The target is a SpoIIAA-like protein from Comamonadaceae.

Target sequence: MGFQVDINRFVDYMEVVVSGPSDIKSFVDLVHDIEEDSLSWADRKVLVDLRHVAGQLDATEQVFLGELVAQQLPHLEKVASVVPAEQITRNSEAAARTHGMQLRVFVSHDEAVSWLREGAAA

Starting nanobody, numbered sequentially along the chain: EVQLVESGGGLVQPGGSLRLSCAASGRTHNTKLMGWFRQAPGKGRELVASILAPKGSTYYPDSVEGRFTISRDNAKRMVYLQMNSLRAEDTAVYYCAAVVLTPSGRLTLYWGQGTQVTVSS

Computed backbone of the complex, before any changes:
Amino acid sequence: MGFQVDINRFVDYMEVVVSGPSDIKSFVDLVHDIEEDSLSWADRKVLVDLRHVAGQLDATEQVFLGELVAQQLPHLEKVASVVPAEQITRNSEAAARTHGMQLRVFVSHDEAVSWLREGAAA
Amino acid sequence: EVQLVESGGGLVQPGGSLRLSCAASGRTHNTKLMGWFRQAPGKGRELVASILAPKGSTYYPDSVEGRFTISRDNAKRMVYLQMNSLRAEDTAVYYCAAVVLTPSGRLTLYWGQGTQVTVSS
Repeated sequence: MGFQVDINRFVDYMEVVVSGPSDIKSFVDLVHDIEEDSLSWADRKVLVDLRHVAGQLDATEQVFLGELVAQQLPHLEKVASVVPAEQITRNSEAAARTHGMQLRVFVSHDEAVSWLREGAAA
Repeated sequence: EVQLVESGGGLVQPGGSLRLSCAASGRTHNTKLMGWFRQAPGKGRELVASILAPKGSTYYPDSVEGRFTISRDNAKRMVYLQMNSLRAEDTAVYYCAAVVLTPSGRLTLYWGQGTQVTVSS
């Protein structure tokens, strides 16, 4: 029931690969799992790969999730999500930015990684 | 566990007002985010108001901004949705939702059972 989650460490970011059916409860669980695991991460930049998640949250559910992410994960510098092209929206970005978090949504893994590296302290 | 019970729904004419209430019981002291969602027949569930705890920051989508107000009474363990200038398109079942950090240490989303709002001449 919920997501299958794999966490991979890269040189300057963490990757969270997610699969399974989409619903708001599963995303709340994912936020919790990231919150717990990220306390031990050396890097404060994360890519969340959602390309293998089946289905999509409603636009306003995405806003609700973005608010939760910003409140629960303030220690993360940048959060990049990668979604299938047909699912690209900006709702969670706007919600997270309102609360001071850098969260962006991409359809390209390479673009997401490039963004995570922008303005890096090297 | 947490239980959420909505009340205050009913039939109202266009331009009218309703105030929905959400009574929370159980272990709610570590609530992180609360919201009101609605679901009209044949449509997906959508957020219409949220409030972050403890800061009290609120959000409203464009469709209801200026007409709906979410508020919270921590002492009474209540969340309210004041709905003014109601329109036919506001007809839906309205659900209270809360994200709570439970005593077991899990962040958990709870839903109420819903209350019907019907805006009709």

All structures and binding effects here are model predictions, and experiments might show otherwise.

## Mutant 1

Problem: What do S50E and Y59K in the binder's CDR2 do to the starting design, the first reference?

Solution: The modelled interface deteriorates sharply, and no reliable pose emerges. In the reference, S50 hydrogen-bonds to target E67 and Y59 rests on target V63. Glutamate at 50 may repel E67, though the lysine could also contribute.

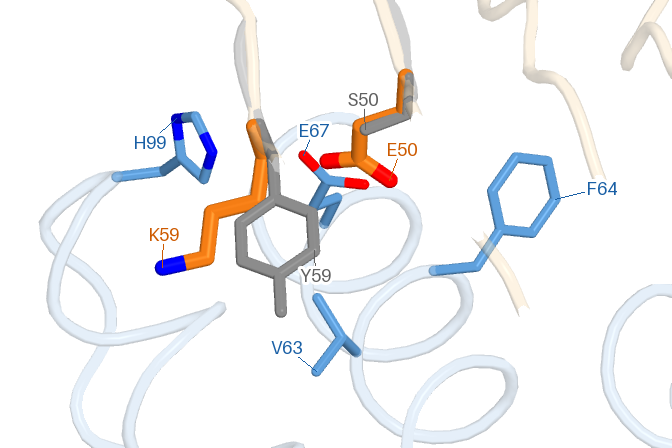
Y59K and S50E laid onto the earlier pose near V63, F64 and E67, with old side chains gray, new ones orange and target residues blue. Each close-up shows one of several predicted models, with close polar atoms joined by dashes; some don't hold up in repeat predictions, and the text doesn't count them.

## Mutant 2

Problem: How do V99I and G105S in CDR3 fare?

Solution: The mutant is a poorer predicted binder. I99 covers the same target patch as valine (V28, F64 and L68), while S105 lacks glycine's backbone hydrogen bond to target H32. Neither change can be singled out.

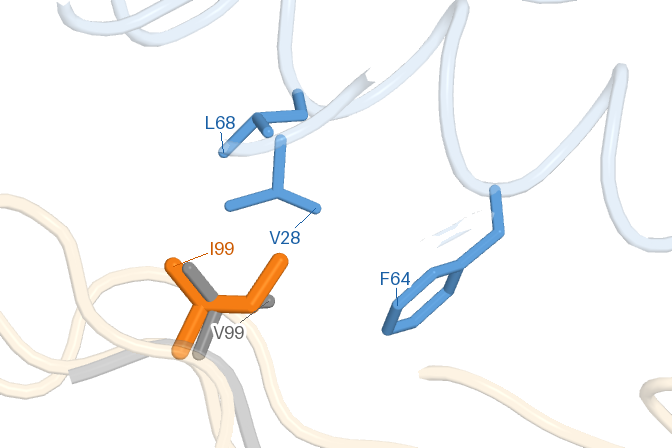
V99I beside target V28, F64 and L68.

## Mutant 3

Problem: What follows from A53L in CDR2 with V99T, G105R and L109P in CDR3?

Solution: They are predicted to weaken binding greatly, leaving the pose uncertain. V99 and L109 normally share target V28. Polar threonine and backbone-restricting proline may suit that hydrophobic surface poorly.

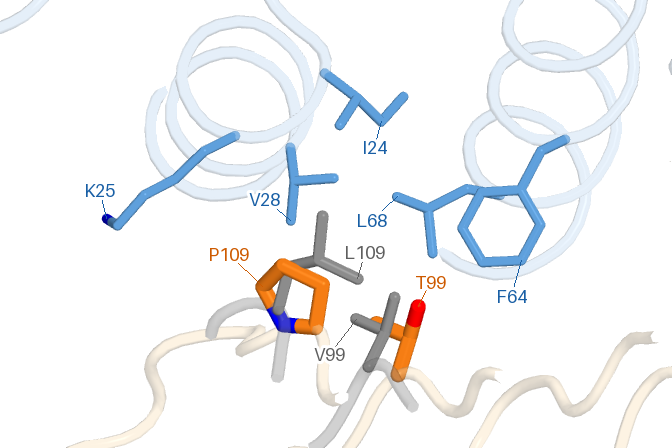
L109P and V99T with target I24, V28, F64 and L68.

## Mutant 4

Problem: What about L52P in CDR2 and L107M in CDR3?

Solution: The modelled interface deteriorates. L52 lies against target E67, Q71 and H99, whereas proline only grazes Q71. M107 adds target V31 and Q72 to leucine's contact with H32, but binder R106 loses its hydrogen bond and packing with that histidine, a possible cost.

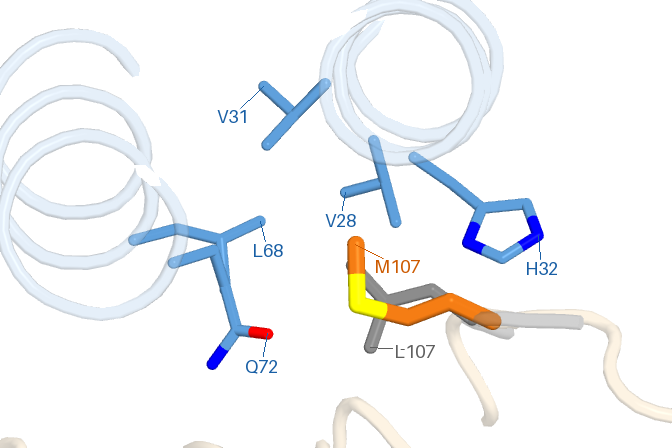
L107M near target V31, H32 and Q72.

## Mutant 5

Problem: How does the binder take S50G, A53P and Y59F in CDR2 with R106T in CDR3?

Solution: It becomes a much poorer predicted binder, in a different pose. Positions 50, 53 and 106 lose steady contact, including R106's salt bridges to target D29 and D33. Residue 59 moves from target V63 to I24, K25, V28 and F64.

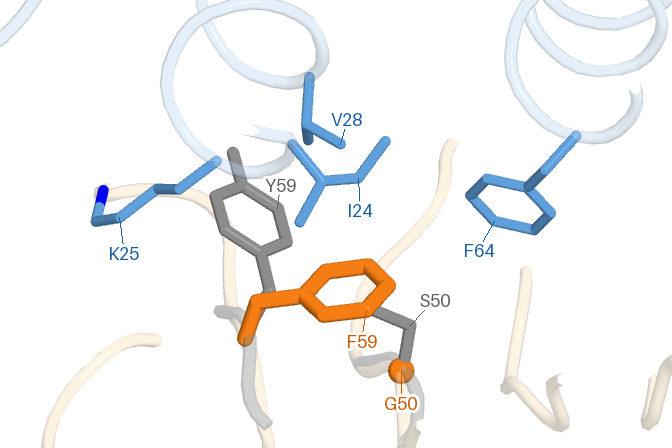
Y59F and S50G near target I24, K25, V28 and F64, with the old binder laid onto the new pose.

## Mutant 6

Problem: What is the effect of M34A in CDR1 and G105P in CDR3?

Solution: The modelled interface improves, and this mutant becomes the reference. The contacts do not explain why: residue 34 only brushes target F64 either way, and P105 gives up the backbone hydrogen bond to target H32. Proline might stiffen the loop usefully, but its effect is not isolated.

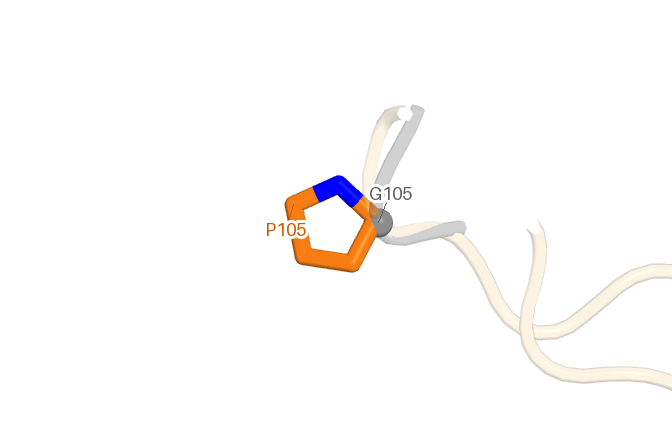
G105P, with no target residue close enough to draw.

## Mutant 7

Problem: How do K32I and L33K in CDR1 compare with the new reference?

Solution: Predicted binding is far weaker, with no dependable pose. In the reference, binder K32 meets target Q71 and Q72, and L33 lies on target F64 and L68. Either replacement, or their combination, could unsettle this loop.

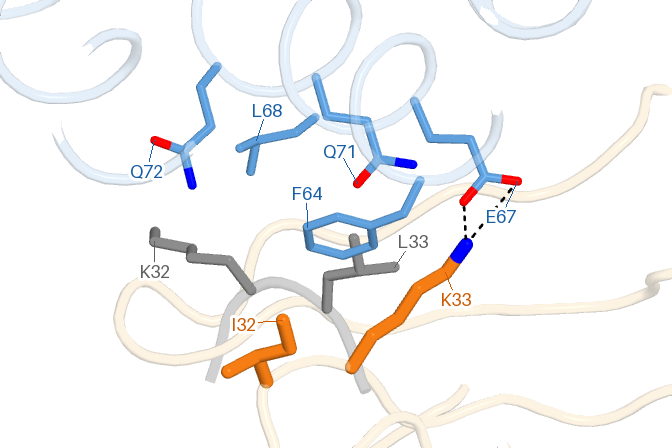
L33K and K32I near target F64, L68, Q71 and Q72.

## Mutant 8

Problem: What comes of K32S, S50A, Y59T and L109F, spread over all three CDRs?

Solution: Predicted binding is about unchanged, and the reference stays. The pose shifts. S32 still hydrogen-bonds to target Q71, A50 keeps target F64 but loses E67, and T59 leaves target V63. F109 exchanges target I24 for F64 and L68 while keeping V28, so new hydrophobic packing may offset the losses.

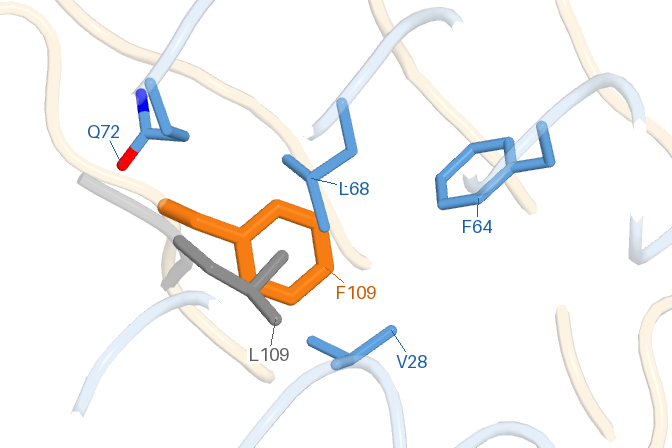
L109F near target V28, F64 and L68, with the old binder laid onto the new pose.

## Mutant 9

Problem: What happens with L33K in CDR1 and the CDR3 reversion P105G?

Solution: The pair is predicted to weaken binding. K33 retains leucine's packing on target F64 and L68 and adds a salt bridge to E67, while residue 105 still only skims target H32. These contacts do not account for the decline.

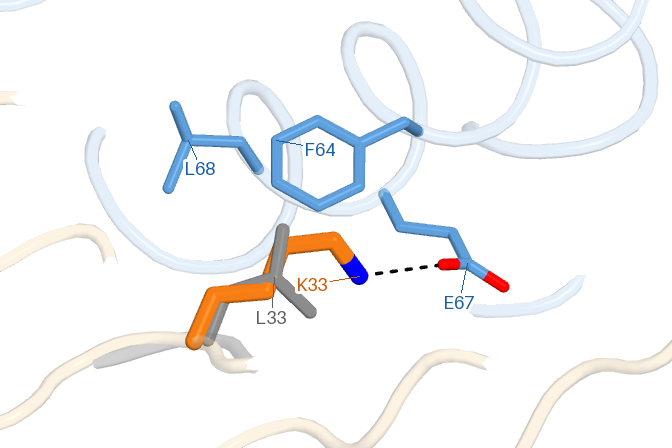
L33K beside target F64, E67 and L68.

## Mutant 10

Problem: How do A34G, S50I, L52K and L109G, across the three CDRs, fare?

Solution: The mutant is a far poorer predicted binder and finds no convincing pose. Glycine removes the side chain with which L109 covers target I24 and V28, and isoleucine may crowd the space S50 occupies beside target F64. Both explanations are tentative.

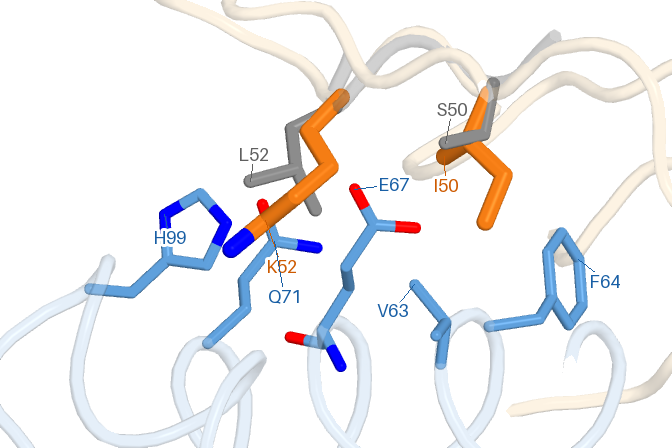
L52K and S50I laid onto the earlier pose near target F64, E67 and Q71.

## Mutant 11

Problem: What does S50E in CDR2 do alongside R106Y in CDR3?

Solution: The modelled interface deteriorates severely, and the pose is unresolved. Tyrosine cannot replace arginine's salt bridges to target D29 and D33, and E50 again risks repelling target E67.

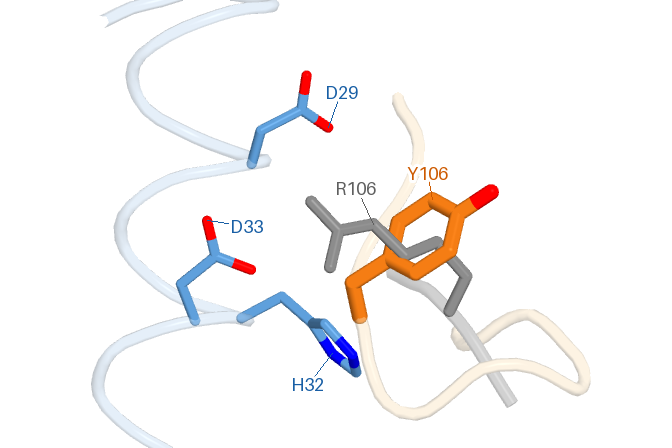
R106Y laid onto the earlier pose near target D29, H32 and D33.

## Mutant 12

Problem: What about S57T in CDR2 with L107W in CDR3?

Solution: They are predicted to weaken binding substantially. Residue 57 stays marginal to target H99. W107 keeps leucine's contacts with target H32 and Q72, adds V31 and L68, and hydrogen-bonds to E35. The extra contacts leave the result unexplained, although the large ring may strain the loop.

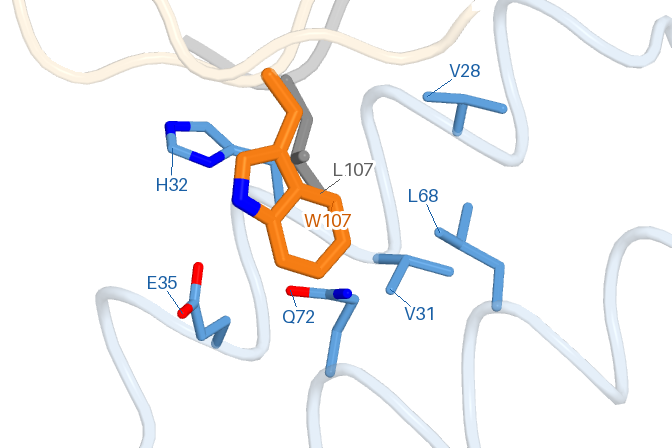
L107W among target V31, H32, E35, L68 and Q72.

## Mutant 13

Problem: How do P54F and Y59D in CDR2 affect the design?

Solution: A much poorer predicted binder results. Residue 54 hardly reaches target Q71 before or after. D59 keeps tyrosine's contact with target V63 but brings a negative charge near E67, a plausible penalty.

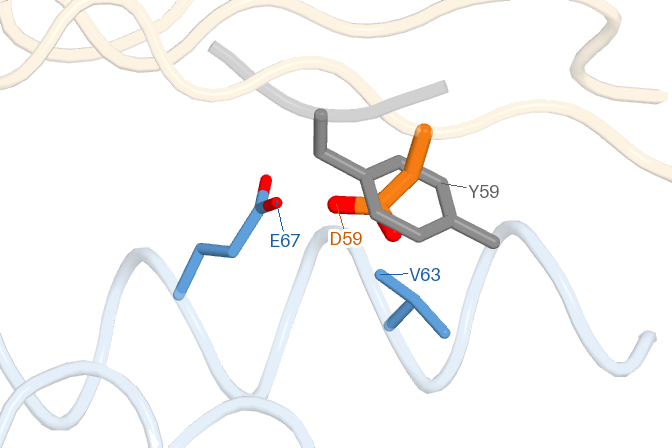
Y59D beside target V63 and E67.

## Mutant 14

Problem: What follows from A34I in CDR1 and R106P in CDR3?

Solution: Predicted binding falls steeply, without a trustworthy pose. A34 has little target contact to lose, whereas proline removes R106's charge and hydrogen-bond donors from beside target D29, H32 and D33. That is the likelier cause, though not isolated.

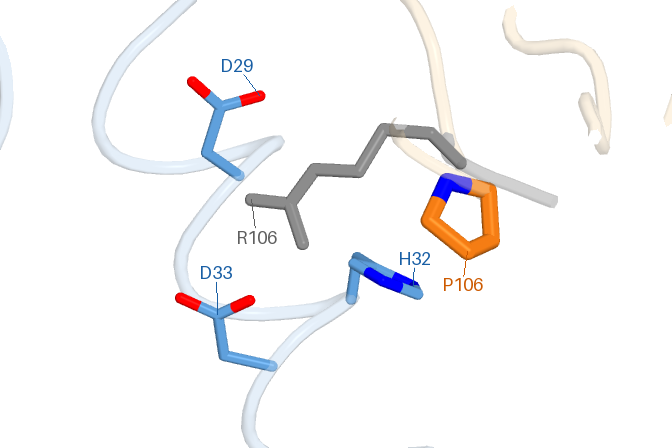
R106P near target D29, H32 and D33.

## Mutant 15

Problem: How does Y59S in CDR2 combine with R106N in CDR3?

Solution: The modelled interface deteriorates greatly, and no pose is well supported. Asparagine is polar but short and neutral, so it cannot form arginine's salt bridges to the target aspartates. Serine also offers target V63 less surface than tyrosine does.

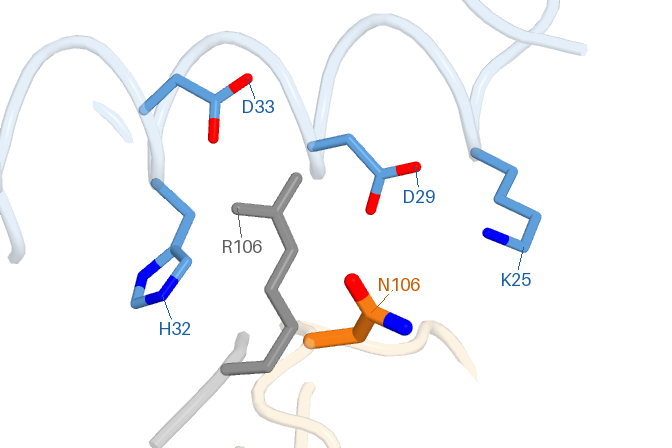
R106N near target D29, H32 and D33.

## Mutant 16

Problem: What do L33K, L52D, L101R and P105G, across the three CDRs, do together?

Solution: They are predicted to strengthen binding, and all four pass into the reference. Where L101 has no steady contact, R101 forms a salt bridge to target E35 and a hydrogen bond to Q72. K33 pairs with target E67, and framework R45 bridges target D23 and E61. However, D52 trades leucine's packing for a like charge near E67, and S50 loses its hydrogen bond there.

Since L33K and P105G alone fare worse in mutant 9, the difference comes from adding L52D and L101R. The contacts suggest arginine as the contributor.

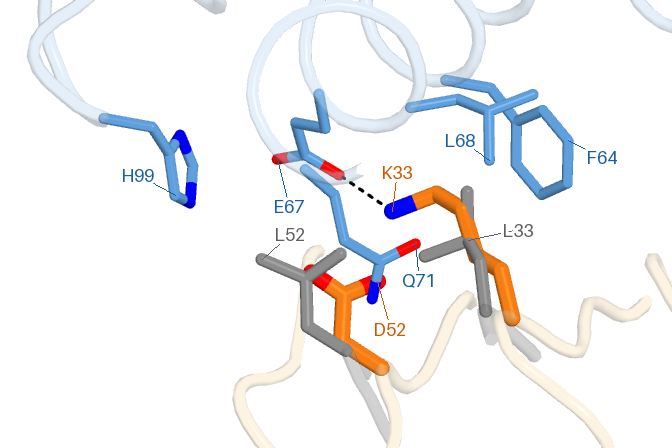
L33K and L52D near target F64, E67, L68 and Q71.

## Mutant 17

Problem: How does this reference respond to A34P, Y59F, V99P and R101K, in all three CDRs?

Solution: Modelled binding weakens drastically, and the pose becomes unreliable. The prolines may distort the backbone, including where V99 meets target V28, F64 and L68. Lysine keeps the charge at 101 but may not engage both target E35 and Q72.

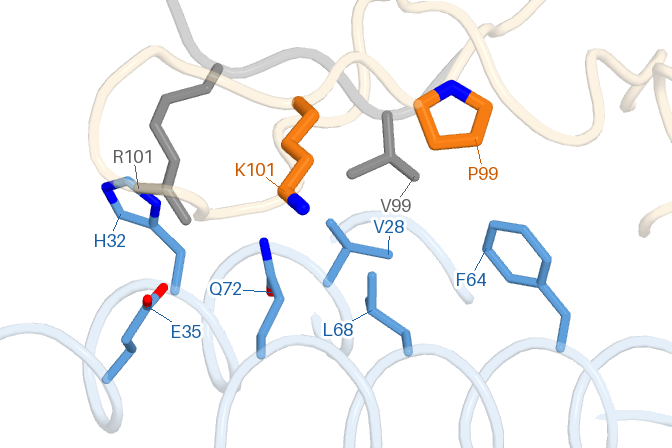
V99P and R101K near target V28, E35, F64, L68 and Q72.

## Mutant 18

Problem: What is the effect of R106K, L107F, T108I and L109T in CDR3?

Solution: The mutant is a far poorer predicted binder, and its pose shifts. K106 leaves target D29, H32 and D33 for E35, and F107 slides off H32 toward target Q71. I108 loses threonine's hydrogen bonds to target K25 and D29, while T109 retains only target V28. Retaining a positive charge at 106 does not preserve the arrangement here.

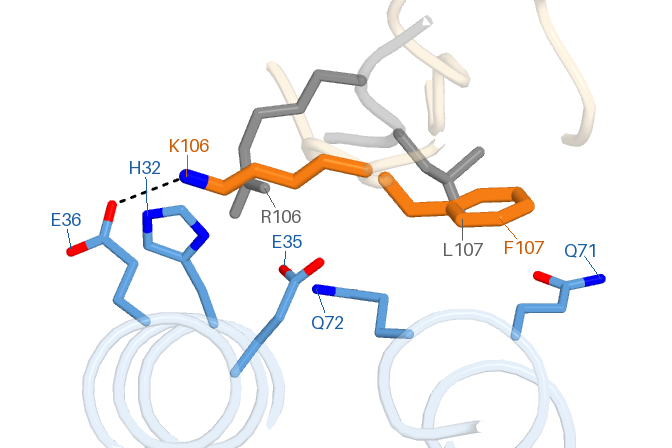
L107F and R106K near target H32, E35, Q71 and Q72, with the old binder laid onto the new pose.

## The resulting design

Mutant 16 is the best overall, a far better predicted binder than the start, with a confidently modelled interface. It carries L33K, M34A, L52D and L101R, with glycine restored at 105.

Final sequence: EVQLVESGGGLVQPGGSLRLSCAASGRTHNTKKAGWFRQAPGKGRELVASIDAPKGSTYYPDSVEGRFTISRDNAKRMVYLQMNSLRAEDTAVYYCAAVVRTPSGRLTLYWGQGTQVTVSS

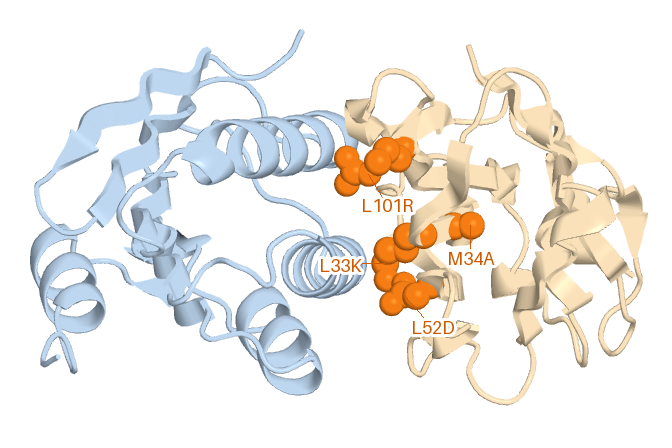
The final complex, with the target pale blue, the binder pale orange and side chains that differ from the start as orange spheres.

## What the target wants

The predictions favor hydrophobic cover for target I24, V28, F64 and L68, supplied by binder V99 and L109 with framework F37, L47 and W111. Binder Y59 covers target V63, and the backbone at binder positions 32 and 53 hydrogen-bonds to target Q71.

Around this core, they favor positive side chains facing the target's acids: R106 at D29 and D33, R101 at E35, R45 at D23 and E61, and, in the final combination, K33 at E67. Every mutant replacing R106 fares far worse, although each carries other changes. Leucine at 107 suits target H32, threonine at 108 hydrogen-bonds to target K25 and D29, and small serine or alanine fits at 50.

The predictions disfavor combinations with acids at 50 or 59, aromatic rings at 107, proline at 99, or glycine, proline or threonine at 109. An acid near target E67 is tolerated at 52, and additional contacts alone do not ensure stronger predicted binding.